The target is a GNAT family N-acetyltransferase from Carnobacteriaceae.

Target sequence: MEFVKKGNSFVYEVDGQLLGEITYAFVKDNVIDVNHTYVSETLRGQGIAKKLVDTVVAYAKEEQLKIIPTCPYVVALFEKDDVYQEIMFKQ

Starting nanobody, numbered sequentially along the chain: QVQLVESGGGLVQAGGSLRLSCAASGYTFSIPAMGWYRQAPGKERELVAGIWRKLDLIYYADSVKGRFTISRDNAKNTVYLQMNSLKPEDTAVYYCAAADAESRGDSYWGQGTQVTVSS

The predicted pose of the binder on its target:
């Protein structure tokens, strides 16, 4: 499964149909808020949303960014799993 | 279903203060994250301040840090934005948002409250 970067989004498309998306926006020079996640109903229950989050987390690590979780799914995931504490913005 | 009601907006002279409130109503529970966004005419919406319950995080945009204070009353599921030393550049519609895991991907949003700062 491959997610393609399009602007400030990582997307999963098959045959021209958008099936998954995660979107971020810069709020400071080195800080992004992850504010949108979408997974098609046909793919729900397959862990795609977490894979999208892990993709943007890997990107943030590579680009030396920190993340503010503002999308409800990302807030819940960061609360549940301590592995994301390193990438989370601390003010 | 959660509903958010903002209040406290209005017209104020530069240097003045306003206090915004956002009350969440609906099913009784603790909301993990609440915050304020603003949108000025012709500009994109920006995150102004946020408060996260379990992540131990409070965020302020650089343009408001030191002047604005976010706080929450967990018993009432209410968040406040104290805005001091207001500038004409703070003029915008201010929106309350609440991120809750049960919302299935999107935050809940209020209707917005206008803040106008005259010089």
């Amino acid at each position: 499964m491959e997610f393609v970067k399009k602007g400030n989004s990582f997307v999963y498309e098959v045959d021209g149909q958008l099936l998954g998306e995660i979107t971020y926006a810069f709020v400071k020079d080195n800080v992004i808020d992850v504010n949108h996640t979408y997974v098609s109903e046909t793919l729900r229950g397959q862990g795609i949303a977490k894979k999208l989050v892990d993709t943007v987390v890997a990107y943030a690590k590579e680009e030396q960014l920190k993340i503010i979780p503002t999308c409800p799914y990302v807030v819940a995931l960061f609360e549940k799993d301590d592995v994301y504490q390193e990438i989370m913005f601390k003010q | 279903q959660v509903q958010l009601v903002e209040s406290g907006g209005g017209l104020v002279q530069a240097g003045g203060s306003l206090r915004l409130s956002c009350a969440a109503s609906g099913y009784t529970f603790s909301i993990p994250a609440m915050g304020w966004y603003r949108q000025a005419p012709g500009k994109e919406r920006e995150l102004v301040a946020g408060i996260w319950r379990k992540l131990d995080l409070i965020y302020y945009a650089d343009s408001v840090k030191g002047r604005f204070t976010i706080s929450r009353d967990n018993a009432k599921n209410t968040v406040y934005l104290q805005m001091n030393s207001l500038k004409p550049e703070d003029t915008a519609v201010y929106y309350c948002a609440a991120a809750d895991a049960e919302s299935r991907g999107d935050s809940y949003w209020g209707q917005g409250t206008q803040v106008t700062v005259s010089s």

Every structure and every conclusion about binding here comes from computational prediction, and none from measurement.

Problem: Tyr59, in the binder's CDR2, rests against the target's Val27, Lys28, Ile68 and Phe89. What does Tyr59Trp do?

Solution: It is predicted to impair binding severely, and the mutant has no reliable placement on the target. Tryptophan is also aromatic, but its double ring may be the wrong shape for the space that tyrosine fills.

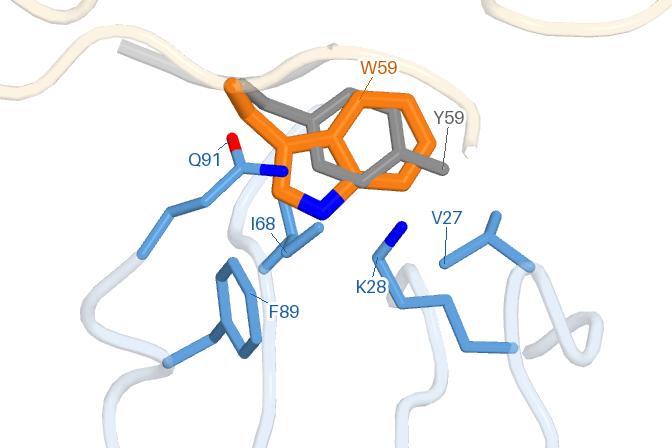
Tyr59Trp on the earlier pose near target Val27, Lys28, Ile68 and Phe89, with the old side chain gray, the new one orange and target residues blue. The close-ups each come from a single predicted structure, whose polar contacts are dashed; the text counts only contacts that most of the models share.

Problem: Asp106, in CDR3, only grazes the target's His36 and Pro72. How does Asp106Tyr fare?

Solution: A large loss of binding is predicted, with no dependable model of the complex. Such light contacts don't explain it, though trading a small charged group for a bulky ring could disturb the loop.

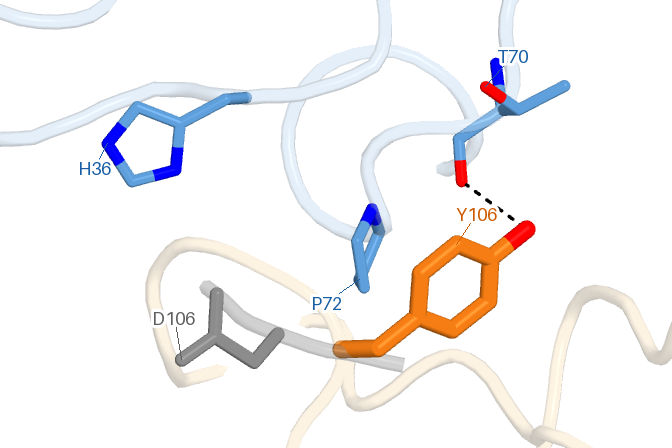
Asp106Tyr with target His36, Thr70 and Pro72.

Problem: Back at the binder's Tyr59, with its ring against target Val27, Lys28, Ile68 and Phe89, what is the effect of Tyr59Gln?

Solution: This substitution is predicted to impair binding. The nanobody shifts, leaving Gln59 just brushing the target's Ile68, Pro69 and Thr70. Binder framework residues Tyr37 and Leu47 reach target Thr70, but binder Trp52 loses its hold on Ile68 and Pro69, and Leu55 leaves Phe78. A flexible amide probably cannot anchor CDR2 as the flat ring does.

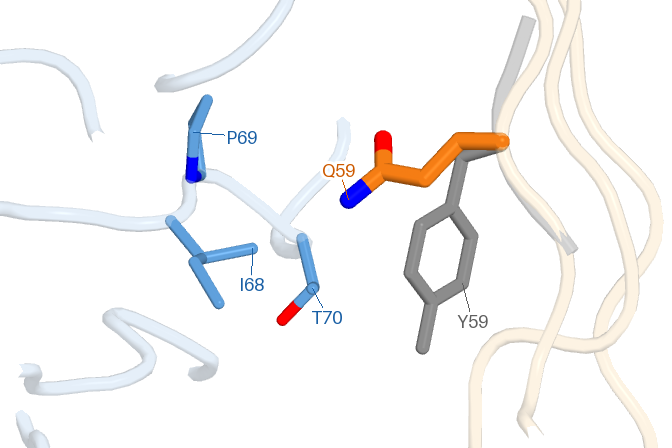
Tyr59Gln in the mutant's pose, with target Ile68, Pro69 and Thr70.

Problem: The binder's Leu55, in CDR2, lies against the target's Met88 and helix residues Phe78 and Glu79. What happens with Leu55Gly?

Solution: Predicted binding is badly impaired, and the complex cannot be modelled with confidence. Glycine has no side chain to cover the greasy phenylalanine and methionine, and it may also loosen the loop.

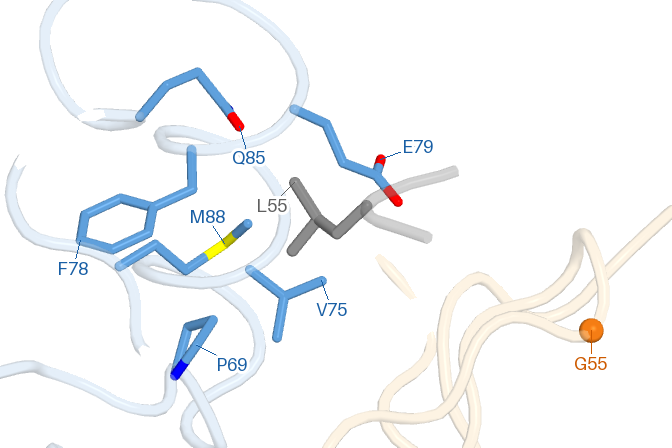
Leu55Gly on the earlier pose, with target Phe78, Glu79 and Met88.

Problem: Tyr59Asn puts a short amide where the binder's tyrosine meets target Val27, Lys28, Ile68 and Phe89. What is the result?

Solution: The mutant is predicted to bind far more weakly and finds no convincing pose. Asparagine can hydrogen-bond, but it likely lacks the reach and nonpolar surface to span this patch.

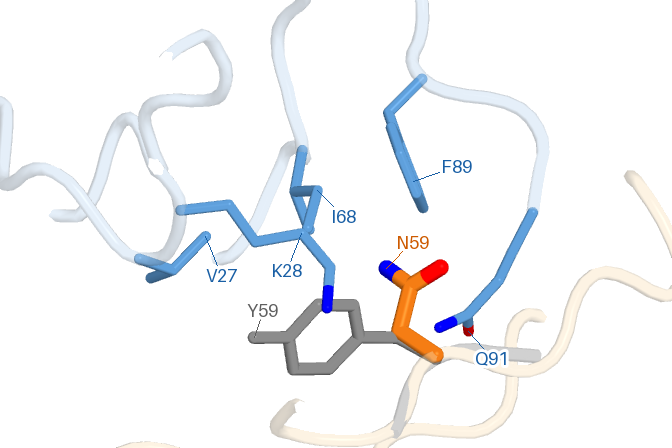
Tyr59Asn on the earlier pose, with target Val27, Lys28, Ile68 and Phe89.

Problem: Ser107, in CDR3, sits at the edge of contact with the target's Thr70 and Pro72. What does Ser107Ala change?

Solution: Binding is predicted to stay about the same. Alanine makes the same faint contacts, suggesting that the hydroxyl adds little in this design. Binder Tyr37 gains a hydrogen bond to target Asp33 and binder Leu47 meets target Val27, without evident benefit. The starting sequence remains the best design so far.

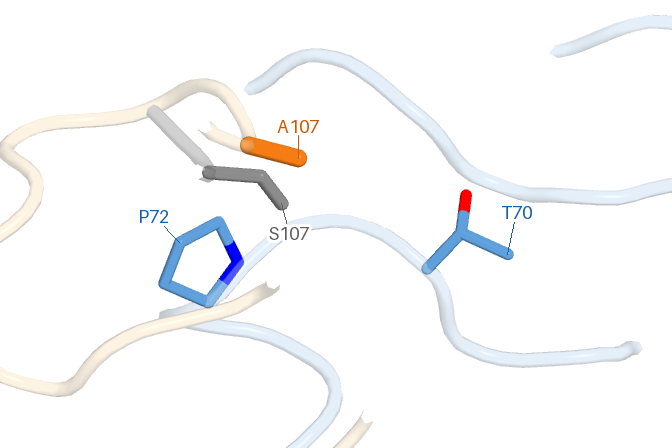
Ser107Ala with target Thr70 and Pro72.

Problem: Ala101, also in CDR3, lightly touches Pro72 and Ala76 on the target's helix. How does Ala101Val compare?

Solution: Valine is predicted to impair binding, even though it sits more firmly against Ala76. The contacts don't account for this; perhaps a side chain that branches next to the backbone strains the loop.

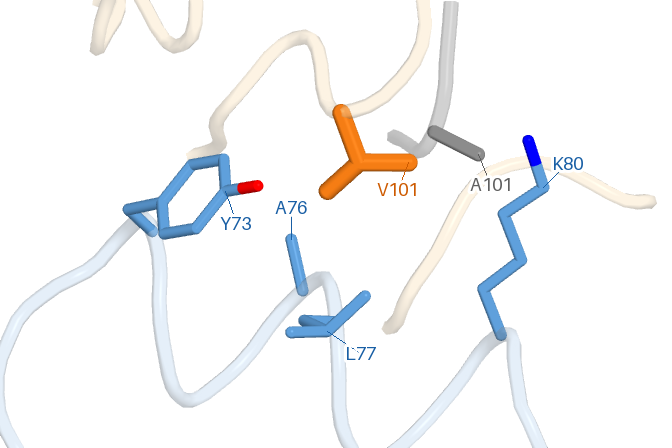
Ala101Val in the mutant's pose, with target Tyr73, Ala76, Leu77 and Lys80.

Problem: Leu57, in CDR2, leans on the target's Phe89. What follows from Leu57Trp?

Solution: The prediction is impaired binding. Trp57 reaches Met88 as well as Phe89, but the binder's neighbouring Tyr59 gives up target Val27 and Lys28 and meets Gln91 instead. The larger ring seems to win its extra contact by displacing a more valuable one.

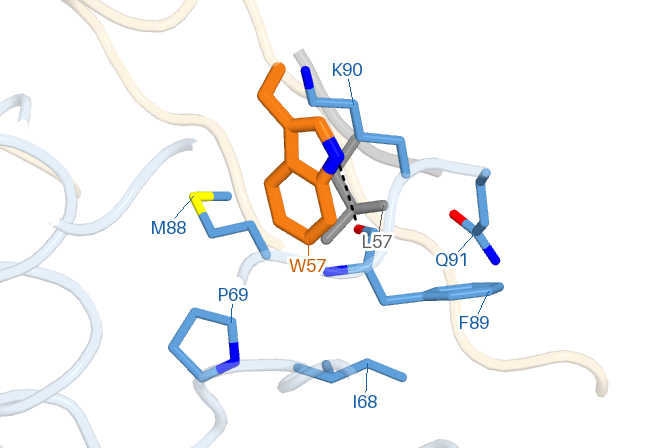
Leu57Trp with target Ile68, Met88, Phe89 and Gln91.

Problem: Trp52, in CDR2, presses against the target's Ile68 and Val75 and hydrogen-bonds to the backbone of Pro69. Gly105, in CDR3, skims target Thr37, Cys71 and Pro72. What do Trp52Ile and Gly105Leu do together?

Solution: They are predicted to impair binding greatly, leaving no trustworthy pose. Isoleucine has neither tryptophan's broad face nor its hydrogen-bonding NH, while leucine may crowd the spot that glycine occupies. Either or both could be responsible.

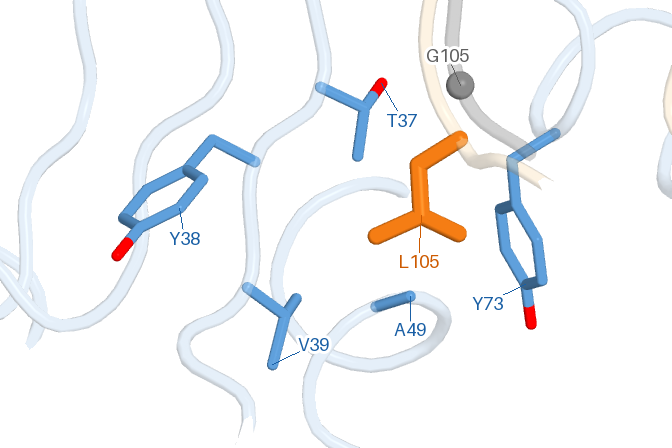
Gly105Leu with target Thr37, Tyr38, Val39 and Tyr73.

Problem: In CDR3, Ala101 grazes the target's Pro72 and Ala76, and Ser107 grazes Thr70 and Pro72. How does a mutant with Ala101Phe and Ser107Val behave?

Solution: Its predicted binding falls steeply, and its position on the target is uncertain. Added bulk at 101 is a plausible cause, given the result with valine there, but the two substitutions cannot be separated.

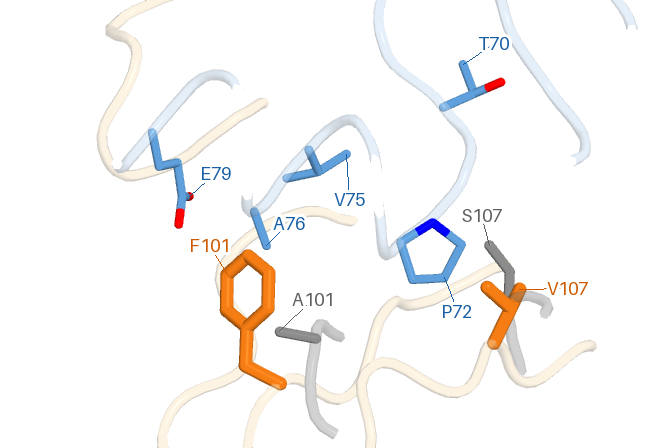
Ala101Phe and Ser107Val on the earlier pose, with target Thr70, Pro72 and Ala76.

Problem: Ala33, in CDR1, contacts Val75 on the target's helix. What is the effect of Ala33Ile?

Solution: Isoleucine is predicted to impair binding. It lies against the target's Thr70 instead of Val75, so the bigger side chain may not fit where the methyl group does, and settles for a more polar partner.

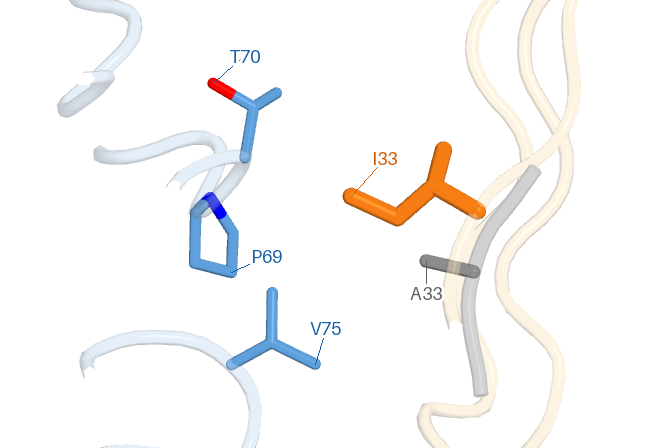
Ala33Ile with target Pro69, Thr70 and Val75.

Problem: The binder's Tyr59 covers target Val27, Lys28, Ile68 and Phe89, while its Gly105 lies loosely by Thr37, Cys71 and Pro72. What comes of pairing Tyr59Val with Gly105Met?

Solution: The pair is predicted to impair binding heavily, and no credible complex emerges. Valine is hydrophobic but probably too short to stand in for the ring. Methionine could also be too large at 105, so the blame stays undivided.

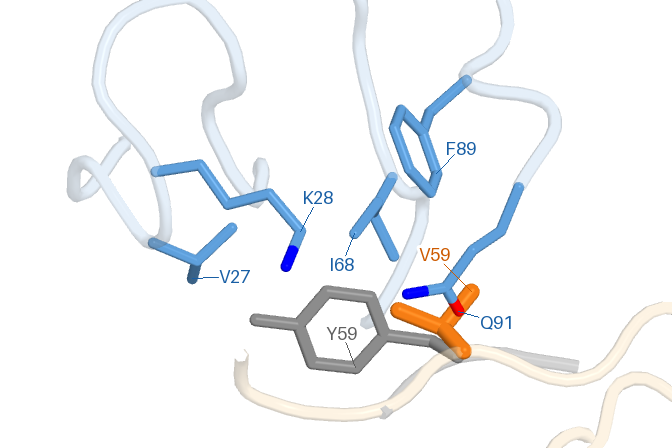
Tyr59Val on the earlier pose, with target Val27, Lys28, Ile68 and Phe89.

Problem: Pro32, in CDR1, makes only glancing contact with the target's Val75 and Glu79. What does Pro32Leu do?

Solution: It is predicted to improve binding, and this mutant becomes the best design so far. Leu32 settles against Val75 and Ala76, while binder Ala33 loses its contact with Val75. Leucine probably succeeds by extending far enough to cover these small nonpolar side chains on the helix. It is carried forward.

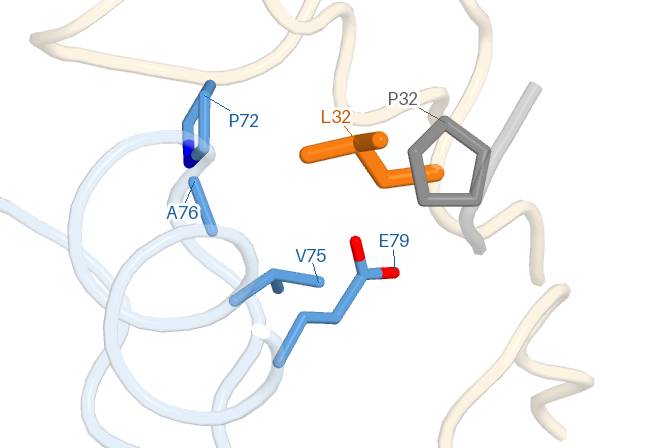
Pro32Leu with target Pro72, Val75, Ala76 and Egu79.

Problem: With Leu32 in place, how does Tyr59Ser fare, replacing the binder's ring against target Val27, Lys28, Ile68 and Phe89?

Solution: Compared with the best design so far, predicted binding is sharply impaired and the pose is unresolved. Serine keeps a hydroxyl but nothing of the ring. With larger, smaller and polar replacements all faring worse, tyrosine's particular size and shape appear to matter.

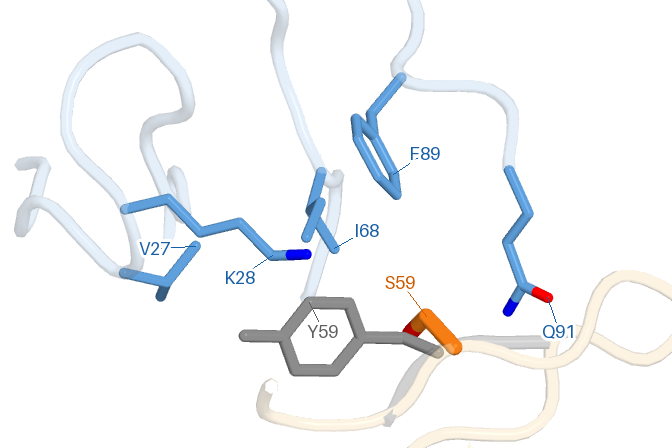
Tyr59Ser on the earlier pose, with target Val27, Lys28, Ile68 and Phe89.

Problem: Arg104, in CDR3, has slight contact with the target's Thr37 and Tyr73. What happens with Arg104Gly?

Solution: A major impairment of binding is predicted. The nanobody moves, and Gly104 ends up loosely beside target Val39, Arg44 and Ala49. Binder Ala33 regains Val75 and binder Tyr37 meets Thr70 and Pro72, but Leu32 comes off the target's helix and Trp52 leaves Ile68. Glycine's flexibility may let CDR3 rearrange, unseating the other loops.

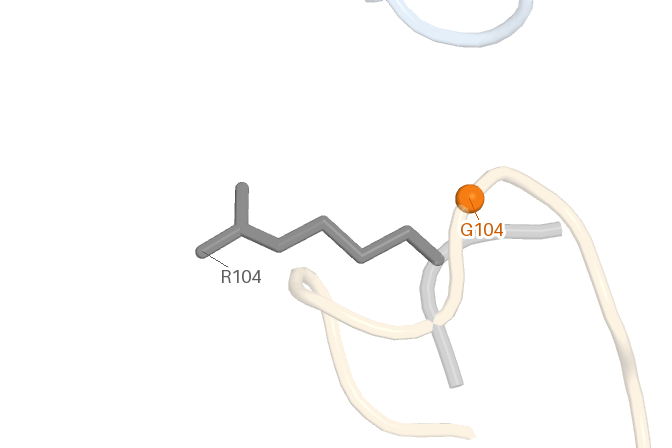
Arg104Gly in the mutant's pose, with no target residue close enough to draw.

Problem: In the best design so far, the binder's Ser107 hydrogen-bonds to the backbone of target Thr70. How does Ser107Lys compare?

Solution: Lysine is predicted to improve binding, and it is kept alongside Leu32. It lies along Thr70, hydrogen-bonds to it and also reaches the backbone of target Asn35. Elsewhere, binder Lys65 meets target Gln91. A long side chain with a charged tip can likely supply both packing and hydrogen bonds, with a reach that serine and alanine lack.

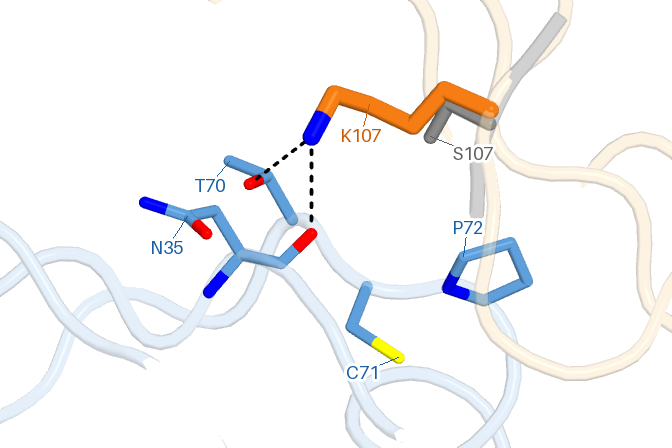
Ser107Lys with target Asn35, Thr70, Cys71 and Pro72.

Problem: Phe29, in CDR1, has no lasting contact with the target, and the backbone of binder Gly105 now hydrogen-bonds to target His36. What do Phe29Ser and Gly105Ser do together?

Solution: Predicted binding improves, and both join the best design so far. Ser105 hydrogen-bonds to His36 and to the backbone of target Thr37, while binder Asp106 loses its bond to His36. Ser29 makes no steady contact either. A small hydroxyl plausibly suits this polar strand better than the leucine and methionine in earlier pairs, but neither substitution is tested alone, and Ser29 could act through the shape of CDR1.

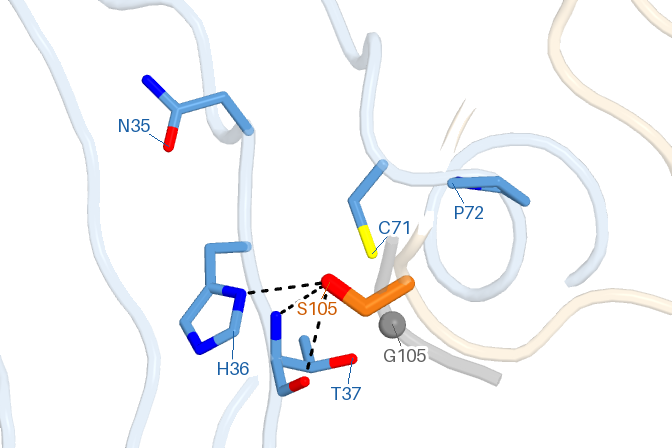
Gly105Ser with target Asn35, His36 and Thr37.

Problem: Arg53, in CDR2, makes no consistent target contact, while Ser103, in CDR3, rests on the target's Pro72. What is the result of Arg53Phe with Ser103Tyr?

Solution: Little change in binding is predicted, and neither is kept. Phe53 finds no steady partner, and Tyr103 only brushes Pro72. Binder Arg104 trades its backbone hydrogen bond with target Tyr73 for packing against that residue, and binder Lys107 gains contact with Pro72, while Ser105 loses its bonds to His36 and Thr37. The gains and losses may roughly cancel.

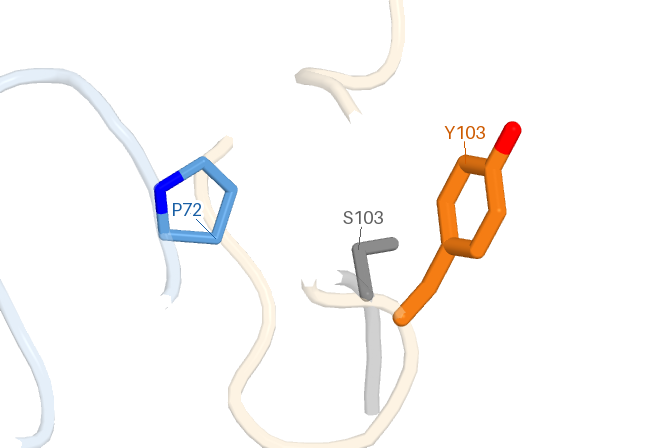
Ser103Tyr with target Pro72.

Problem: Ile58, in CDR2, is just within reach of the target's Gln91. What does Ile58Thr do?

Solution: It is predicted to leave binding essentially unchanged and is not adopted. Threonine touches Gln91 just as lightly, and a new contact between binder Arg104 and target Arg44 brings no clear gain. This side chain probably contributes little to the interface.

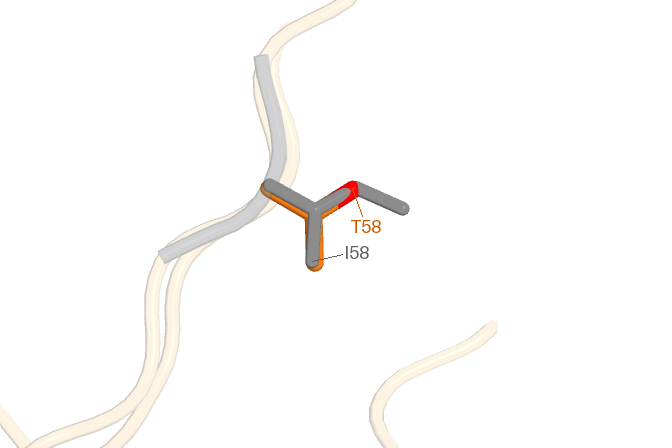
Ile58Thr, with no target residue close enough to draw.

The best design overall carries Phe29Ser, Pro32Leu, Gly105Ser and Ser107Lys. It is predicted to bind far better than the starting nanobody, and its interface is modelled with confidence.

Final sequence: QVQLVESGGGLVQAGGSLRLSCAASGYTSSILAMGWYRQAPGKERELVAGIWRKLDLIYYADSVKGRFTISRDNAKNTVYLQMNSLKPEDTAVYYCAAADAESRSDKYWGQGTQVTVSS

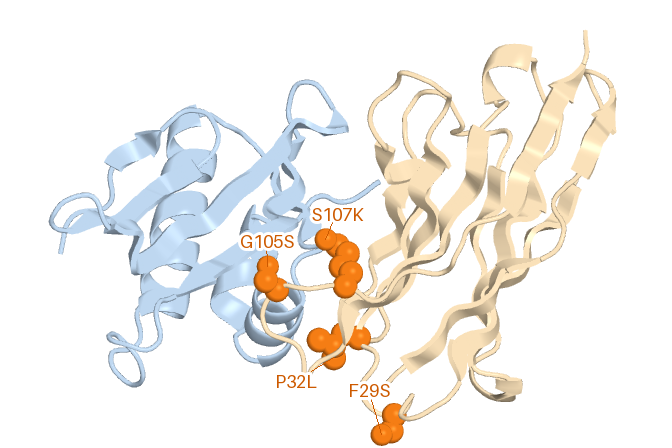
The final complex, with the target pale blue, the binder pale orange and the side chains that differ from the start as orange spheres.

The predictions favor a binder that covers this target's nonpolar surface with closely fitted CDR2 side chains. That means tyrosine at 59 against target Val27, Lys28, Ile68 and Phe89, and leucines at 55 and 57 against Phe78, Met88 and Phe89. Binder Trp52 adds a broad ring between Ile68 and Val75 and a hydrogen bond to Pro69, though it is never changed alone. At the rim, the modelled complex keeps binder Asp62 in a salt bridge with target Lys28.

Over the target's Val75 and Ala76, the predictions favor leucine at binder position 32, with small alanines at 33 and 101. In CDR3 they favor polar residues: a long lysine at 107 for target Thr70 and, less certainly, a small serine at 105 for His36 and Thr37, with Arg104 and Asp106 retained.

They argue against replacing the binder's Tyr59, putting glycine at 55 or 104, and adding bulk at 33, 57, 101 or 106. A new contact is not enough to improve predicted binding, especially when it displaces one that already fits.